Design review of a nanobody against an HTH cro/C1-type domain-containing protein

The target is an HTH cro/C1-type domain-containing protein, and the sequence used here may be a single domain of it. The site spans helices and adjoining loops, and mixes nonpolar side chains with acidic and basic ones.

Target sequence: MSISYKRLWKLLIDRDMKKKDLIEASGISTASMAKLGRGDNITTEVLLKICKALDCELEDIMEIDRG

Starting nanobody (VHH): QVQLVESGGGVVQPGRSLRLSCAASGFTSRIRRMGWYRQAPGKQRELVARIRIITDRANYADSVKGRFTISRDNSKNTMYLQMNSLKPEDTAVYYCAAVVLIALLVGEEYWGQGTQVTVSS

This is the structural model for those sequences.
Amino acid sequence: MSISYKRLWKLLIDRDMKKKDLIEASGISTASMAKLGRGDNITTEVLLKICKALDCELEDIMEIDRG
Amino acid sequence: QVQLVESGGGVVQPGRSLRLSCAASGFTSRIRRMGWYRQAPGKQRELVARIRIITDRANYADSVKGRFTISRDNSKNTMYLQMNSLKPEDTAVYYCAAVVLIALLVGEEYWGQGTQVTVSS
């Protein structure tokens, strides 16, 4: 079992938003963005900043990948 | 800044339909939420319908569920409220509103001037 951020990438694509646009809106670091892109462990603080920047819920950007 | 202009209000008989439009201009790329509010004489302003721009999730007041539909045209930065099966109690001034990110994680509300909807026989 792992966490997938595929939903986040789809939202950005559907809205023609680049990763830099998300960084600018959310204030997360480029290091955090790189971790997010690799699917590495991400703090809940980073996730909440993204949700606030996108006006969405956690389930809109992530899901459990059950394999 | 963002400017919001409503249109589509009018006088109609009960049971009829109206479609309100809200055109957004200015720094529209930072709009995160749009909605319709209404205020009847002697009453407080109330939420009618709201849409979250990134996810396209919509929420409705119980009094309008099943009769009203909020939608938007992303290419025109325009939001709509389709109002079906109108009742006299829907009579109000309808306001378009938007929440816009103006700084890092800071939102600001912008409001239109309002459009009158009157439902009477």
């Amino acid at each position: 079992m792992s966490i997938s951020y595929k939903r986040l990438w789809k939202l950005l694509i559907d809205r023609d938003m680049k990763k830099k646009d998300l960084i600018e809106a959310s204030g997360i670091s480029t290091a955090s963005m790189a971790k997010l892109g690799r699917g590495d462990n991400i703090t809940t603080e980073v996730l909440l900043k993204i949700c606030k920047a996108l006006d969405c819920e956690l389930e809109d950007i992530m899901e459990i990948d059950r394999g | 800044q963002v400017q919001l202009v409503e249109s589509g209000g009018g006088v109609v008989q009960p049971g009829r339909s109206l479609r309100l439009s809200c055109a957004a201009s200015g720094f529209t790329s930072r709009i995160r939420r749009m909605g319709w509010y209404r205020q009847a004489p002697g009453k407080q302003r109330e939420l009618v319908a709201r849409i979250r721009i990134i996810t396209d999730r919509a929420n409705y007041a119980d009094s309008v569920k099943g009769r009203f539909t909020i939608s938007r045209d992303n290419s025109k930065n325009t939001m709509y409220l389709q109002m079906n099966s109108l009742k006299p109690e829907d009579t109000a001034v309808y306001y378009c509103a938007a929440v816009v990110l103006i700084a890092l994680l800071v939102g600001e509300e912008y409001w239109g001037q309002g459009t009158q909807v009157t439902v009477s026989s």

Residues are numbered sequentially along each chain, not by an antibody scheme. None of these binders has been made or assayed, so all structures and binding effects are predictions. Each candidate is built from and compared with the parent sequence, meaning the best design up to that point. Edits always refer to the binder.

The first candidate is Arg52Asn/Leu104Trp. In the parent sequence, Arg52 of CDR2 lies against target Asp55 and forms a salt bridge with target Glu57, while Leu104 of CDR3 rests on target Ser26 and Gly27. Predicted affinity is much lower, and no reliable bound arrangement emerges. Either the lost charge or the bulk of tryptophan could be responsible.

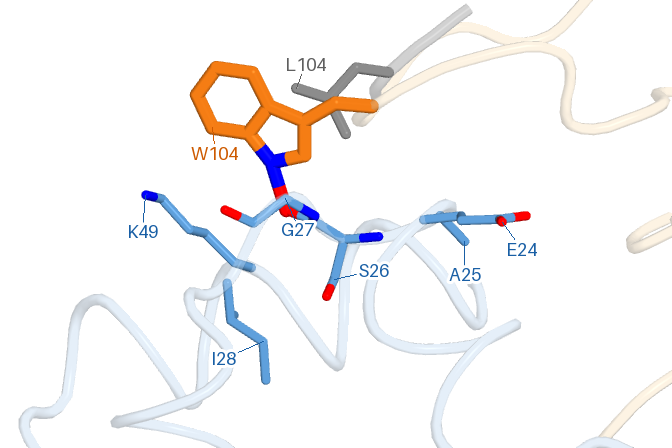
Leu104Trp near target Ser26 and Gly27, with the old side chain in gray, the new one in orange and target residues in blue. The close-ups each come from a single predicted structure, whose polar contacts are dashed; a bond that most other predictions lack is treated as absent in the text.

Arg33Tyr/Arg52Phe puts aromatic rings in place of Arg33, the CDR1 residue that pairs with target Asp55, and Arg52, the partner of target Glu57. The predicted effect is strongly negative, leaving the binder's placement uncertain. Neither ring can form a salt bridge, which probably makes the pair a poor match for this acidic loop.

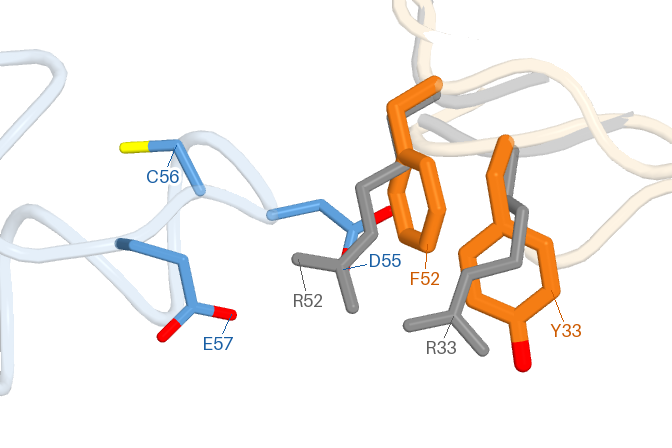
Arg33Tyr/Arg52Phe overlaid on the parent pose, beside target Asp55, Cys56 and Glu57.

Arg52Asn alone changes the side chain that meets target Asp55 and Glu57. This candidate ranks far lower and has no dependable docked structure. The edit is therefore enough to cause a large predicted loss without Leu104Trp, whose own effect remains unknown. Asparagine likely lacks both the reach and the charge to engage target Glu57.

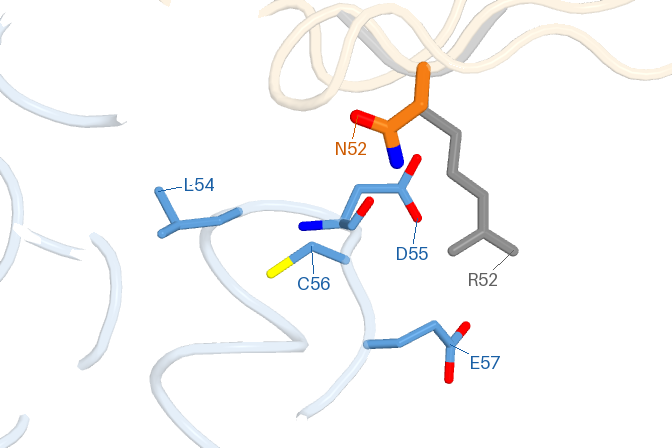
Arg52Asn superimposed on the parent pose, with target Leu54 through Glu57.

Ile54Pro alters a CDR2 residue that nestles against target Leu11, Arg15 and Leu54 and hydrogen-bonds through its backbone to that arginine. Predicted binding is greatly reduced, and the complex cannot be modelled with confidence. Proline restricts the backbone and projects less far than isoleucine, so it may disturb both the loop shape and the nonpolar fit.

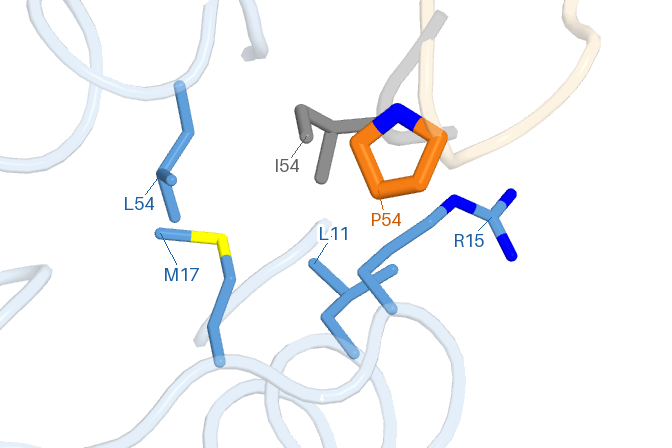
Ile54Pro placed on the parent pose among target Leu11, Arg15, Met17 and Leu54.

Ile54Thr/Arg57Glu changes the same isoleucine together with binder Arg57, which forms a salt bridge with target Asp60. The pair is predicted to impair binding severely, and no clear binding mode remains. Threonine would bring a hydroxyl between the target leucines, and glutamate would face a like charge. Both are plausible causes.

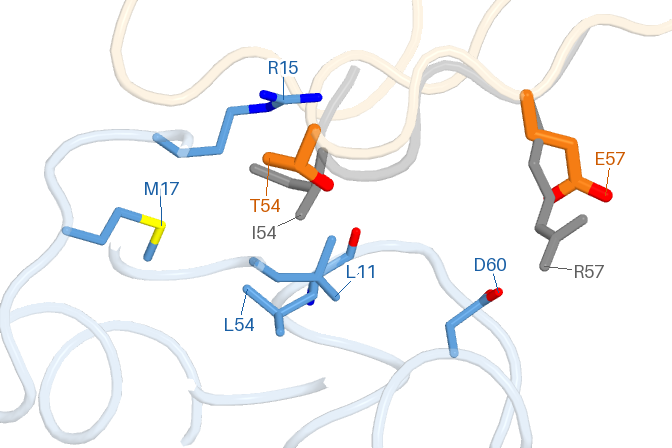
Ile54Thr/Arg57Glu overlaid on the parent pose, with target Leu11, Arg15, Leu54 and Asp60.

Arg52Tyr/Arg57Glu replaces the arginines that pair with target Glu57 and Asp60, respectively. Predicted affinity is far lower, with no trustworthy geometry to inspect. The likely explanation is that CDR2 becomes more negative just where it faces acidic target residues.

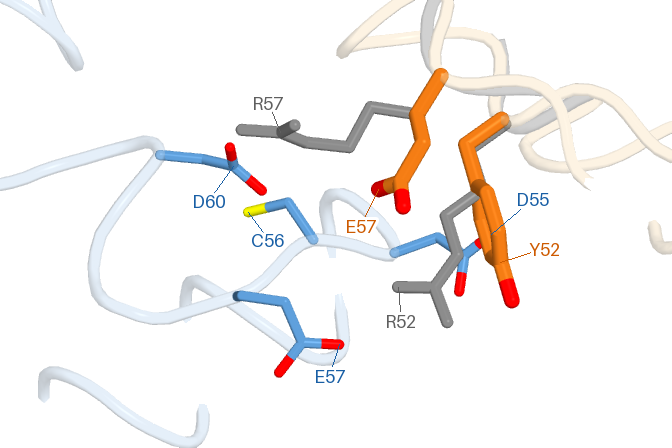
Arg52Tyr/Arg57Glu set on the parent pose near target Asp55, Glu57 and Asp60.

Arg33Lys exchanges one basic residue for another at the salt bridge with target Asp55. The candidate ranks lower. Lysine keeps the bridge and lies against that aspartate, binder Arg52 now pairs with it too, and binder Thr55 reaches target Cys56. These contacts do not explain the decline, though it suggests that positive charge alone does not reproduce what arginine provides.

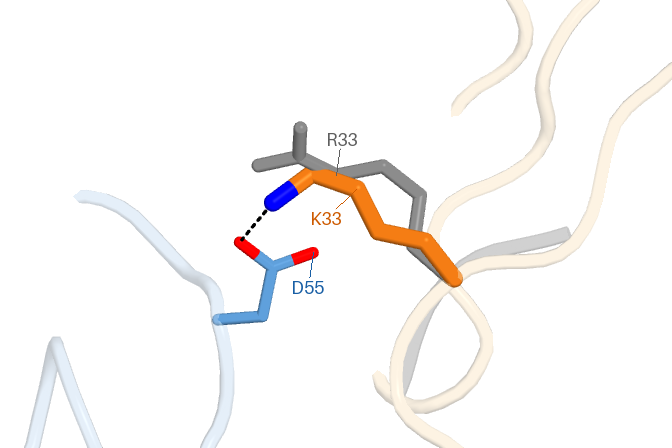
Arg33Lys next to target Asp55.

Thr55His edits the CDR2 threonine that rests against target Asp60. The predicted effect is large and negative, and the binder has no well-defined position on the target. The imidazole ring may be too big for the space that threonine occupies.

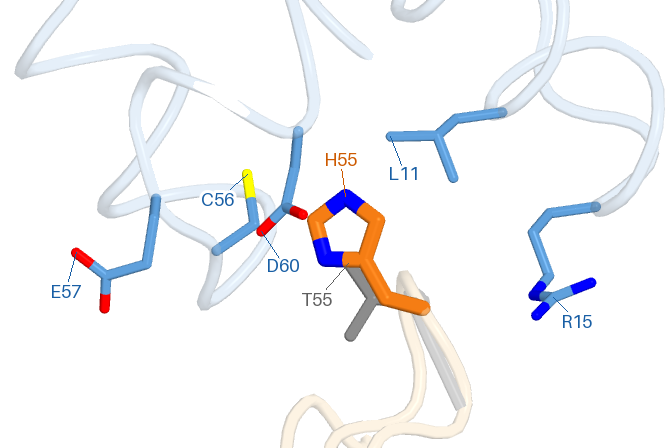
Thr55His superimposed on the parent pose, with target Leu11, Cys56 and Asp60.

Ile54Val trims one carbon from the side chain that touches target Leu11, Arg15 and Leu54. Predicted binding is reduced. Valine still meets the leucines and keeps the backbone hydrogen bond to target Arg15, but no longer packs against that residue. The extra reach of isoleucine appears to help fill this patch.

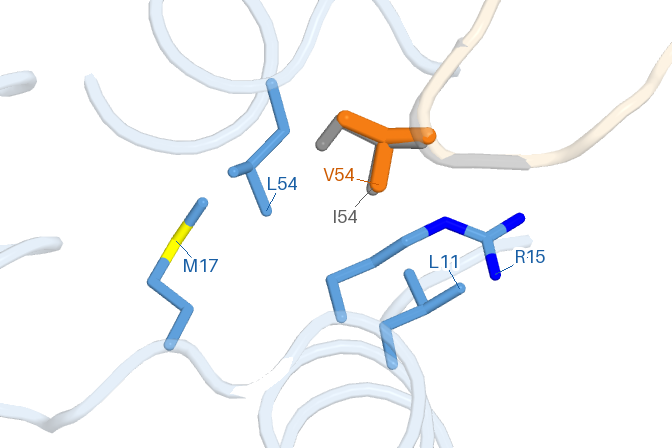
Ile54Val among target Leu11, Arg15, Met17 and Leu54.

Arg52His returns to the arginine that spans target Asp55 and Glu57. Predicted affinity is much lower, and no convincing complex is obtained. Histidine is shorter and mostly uncharged at neutral pH. Together with Arg52Asn, this suggests that the position needs a long, positive side chain and that polarity is not enough.

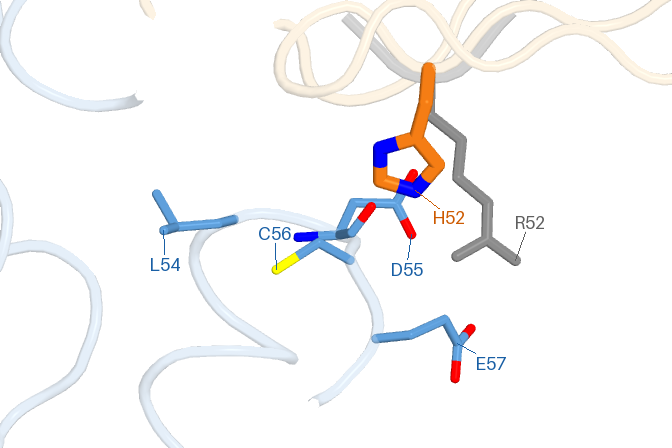
Arg52His overlaid on the parent pose, alongside target Leu54 through Glu57.

Thr55Lys/Asp56Trp changes adjacent CDR2 residues: Thr55 touches target Asp60, and Asp56 forms a salt bridge with target Arg15. This candidate ranks far lower, and its contacts cannot be assigned reliably. A lysine near target Asp60 looks reasonable by charge, but crowding from the larger side chains or loss of the existing bridge may outweigh any attraction.

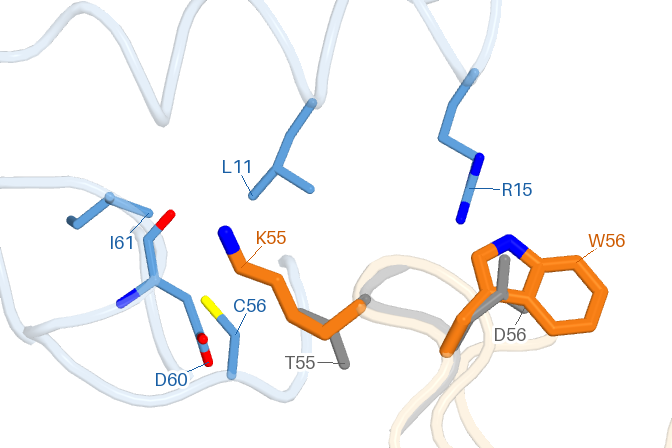
Thr55Lys/Asp56Trp placed on the parent pose, with target Leu11, Arg15, Cys56 and Asp60.

Arg57Tyr/Leu105Phe involves two loops. Binder Arg57 pairs with target Asp60, and Leu105 of CDR3 sits among target Ser26, Lys49, Lys52 and Ala53. Predicted binding is sharply reduced, without a settled orientation for the binder. Tyrosine cannot keep the salt bridge, and a rigid phenyl ring may fit poorly in the leucine's place, but their effects cannot be separated.

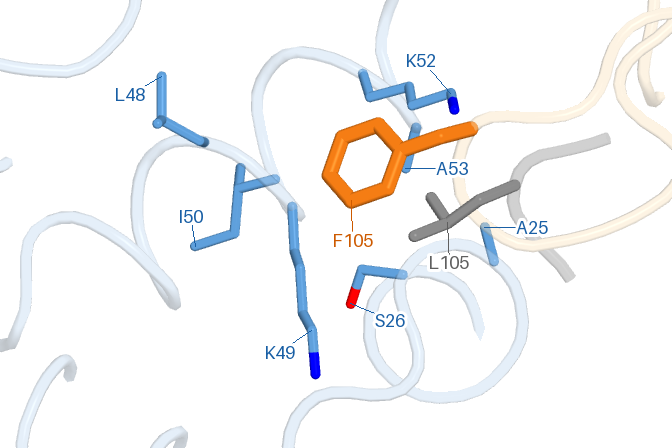
The Leu105Phe edit set on the parent pose, among target Ser26, Lys49, Lys52 and Ala53.

Leu101Phe/Leu105Met stays within CDR3, where Leu101 touches target Ala53 and Leu105 contacts target Ser26, Lys49, Lys52 and Ala53. The combination is predicted to impair binding. Phe101 keeps the alanine contact, but Met105 touches only target Ser26 and Lys52, and binder Arg32 loses its packing against target Leu54. The sparser fit is a likely cause, although neither edit is tested alone.

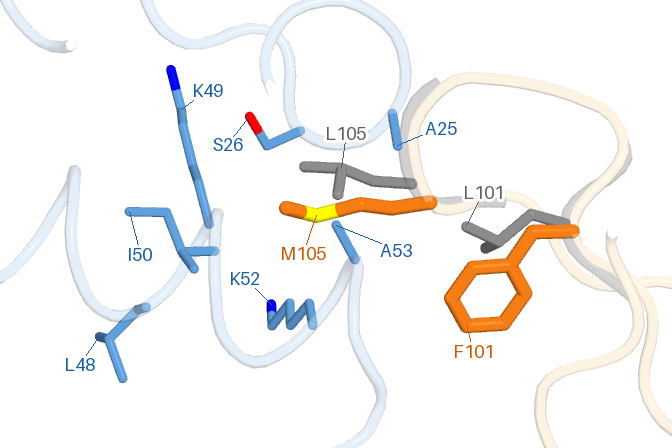
Leu101Phe/Leu105Met with target Ser26, Lys49, Lys52 and Ala53.

In Arg32Val/Ile53Thr, the original CDR1 arginine hydrogen-bonds to the backbone of target Ala53 and lies along target Leu54, while the backbone of binder Ile53 bonds to target Arg15. The predicted effect is strongly negative, and the bound structure is unresolved. Valine cannot supply a side-chain hydrogen bond, which offers one explanation. Threonine could in principle keep the backbone bond, but might alter the shape of CDR2.

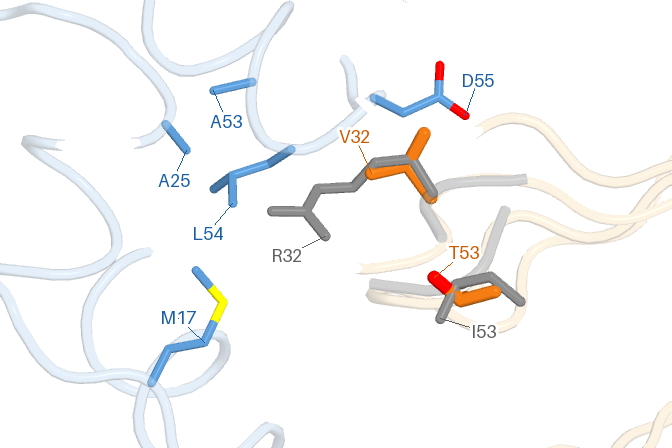
Arg32Val/Ile53Thr superimposed on the parent pose, near target Met17, Ala53 and Leu54.

Ile54Leu substitutes an isomer for the binder residue that lies against target Leu11, Arg15 and Leu54. Predicted affinity is far lower, and the modelled placement is unreliable. Because size and hydrophobicity hardly change, shape is the probable issue. Valine, which shares isoleucine's branch next to the backbone, is the milder substitution.

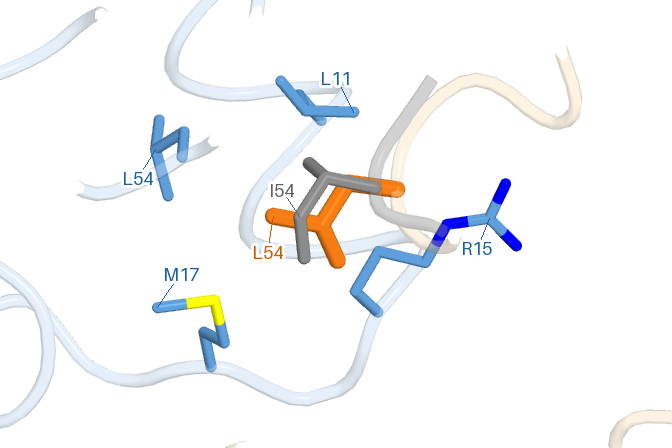
Ile54Leu beside target Leu11, Arg15, Met17 and Leu54.

Leu104Pro changes the CDR3 leucine that rests on target Ser26 and Gly27. Predicted binding is improved, and this candidate becomes the parent sequence. Proline only grazes the target from Glu24 to Gly27, but neighboring binder Leu105 gains a hydrogen bond between its own backbone and that of target Ala25. The benefit may come from proline holding the loop in a shape that allows this bond.

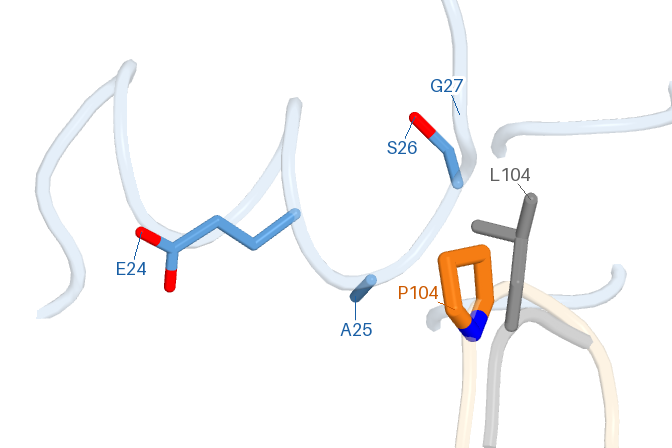
Leu104Pro alongside target Glu24, Ala25, Ser26 and Gly27.

Arg32Gln, made with Pro104 in place, replaces the arginine that bonds to the backbone of target Ala53 and touches target Leu54. It ranks lower than the parent sequence and is not kept. Glutamine hydrogen-bonds to the backbones of target Lys52 and Ala53 and lies against target Asp55 instead of Leu54, while binder Thr55 gains contact with target Cys56. These additions apparently fail to offset losing the leucine contact or the positive charge near the acidic loop.

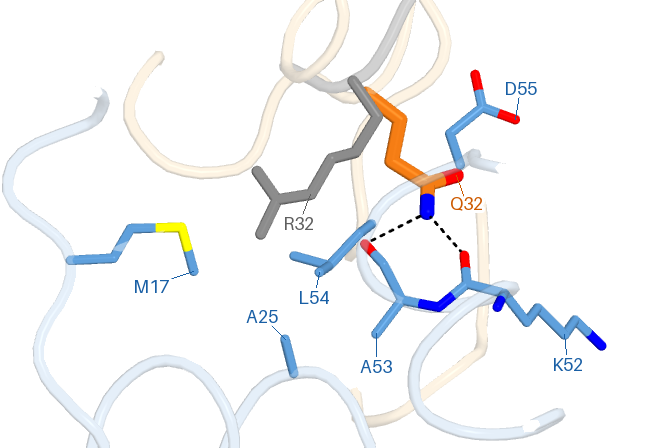
Arg32Gln with target Lys52, Ala53, Leu54 and Asp55.

Thr55Val/Gly107Leu changes the threonine beside target Asp60 and a CDR3 glycine that makes no consistent contact with the target. Predicted affinity is higher, and both edits are carried forward. Val55 touches target Leu11 and Cys56 as well as Asp60, Leu107 lies against target Lys52, and binder Leu105 gains a backbone hydrogen bond to that lysine. In exchange, binder Ile54 loses contact with target Leu11, and target Arg15 loses its hydrogen bond with binder Ile53 and its salt bridge with binder Asp56. Added nonpolar packing plausibly outweighs these losses, but neither edit can be credited individually.

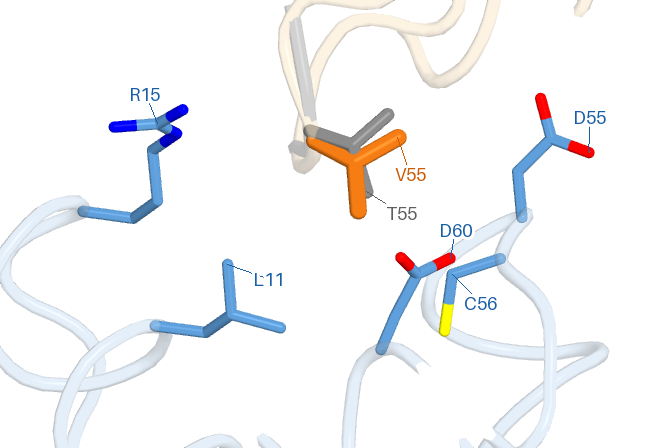
The Thr55Val edit among target Leu11, Cys56 and Asp60.

The best design overall is Thr55Val/Leu104Pro/Gly107Leu, which ranks far higher than the starting nanobody and has a confidently predicted interface. In its modelled complex, binder Leu101 rests against target Ala25 and binder Pro104 against target Glu24.

Final sequence: QVQLVESGGGVVQPGRSLRLSCAASGFTSRIRRMGWYRQAPGKQRELVARIRIIVDRANYADSVKGRFTISRDNSKNTMYLQMNSLKPEDTAVYYCAAVVLIAPLVLEEYWGQGTQVTVSS

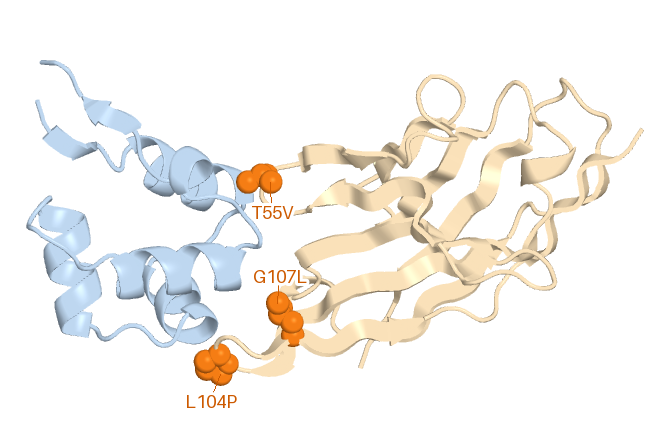
The whole final complex, with the target in pale blue, the binder in pale orange and the side chains of Thr55Val/Leu104Pro/Gly107Leu as orange spheres.

Against this target, the predictions favor arginines at binder positions 33, 52 and 57, facing target Asp55, Glu57 and Asp60, and another at position 32 to meet target Ala53 and Leu54. The evidence is strongest at position 52, where single edits cause large predicted losses. Even lysine at 33 and glutamine at 32 rank lower, while the case for Arg57 rests on its salt bridge and on paired edits.

Beside these charges, the predictions favor closely fitting aliphatic side chains. In CDR2 that means isoleucine at 54 against target Arg15 and Leu54, and a small branched residue at 55 near target Leu11, Cys56 and Asp60. In CDR3 it means proline at 104 and a retained leucine at 105, whose backbone bonds to target Ala25 and Lys52. Valine at 55 and leucine at 107 are supported as a pair. The predictions argue against neutralizing or reversing the binder's positive charges, placing a bulky residue at 55, enlarging or reshaping the leucines at 101 and 105 together, and treating other aliphatic residues as interchangeable with Ile54.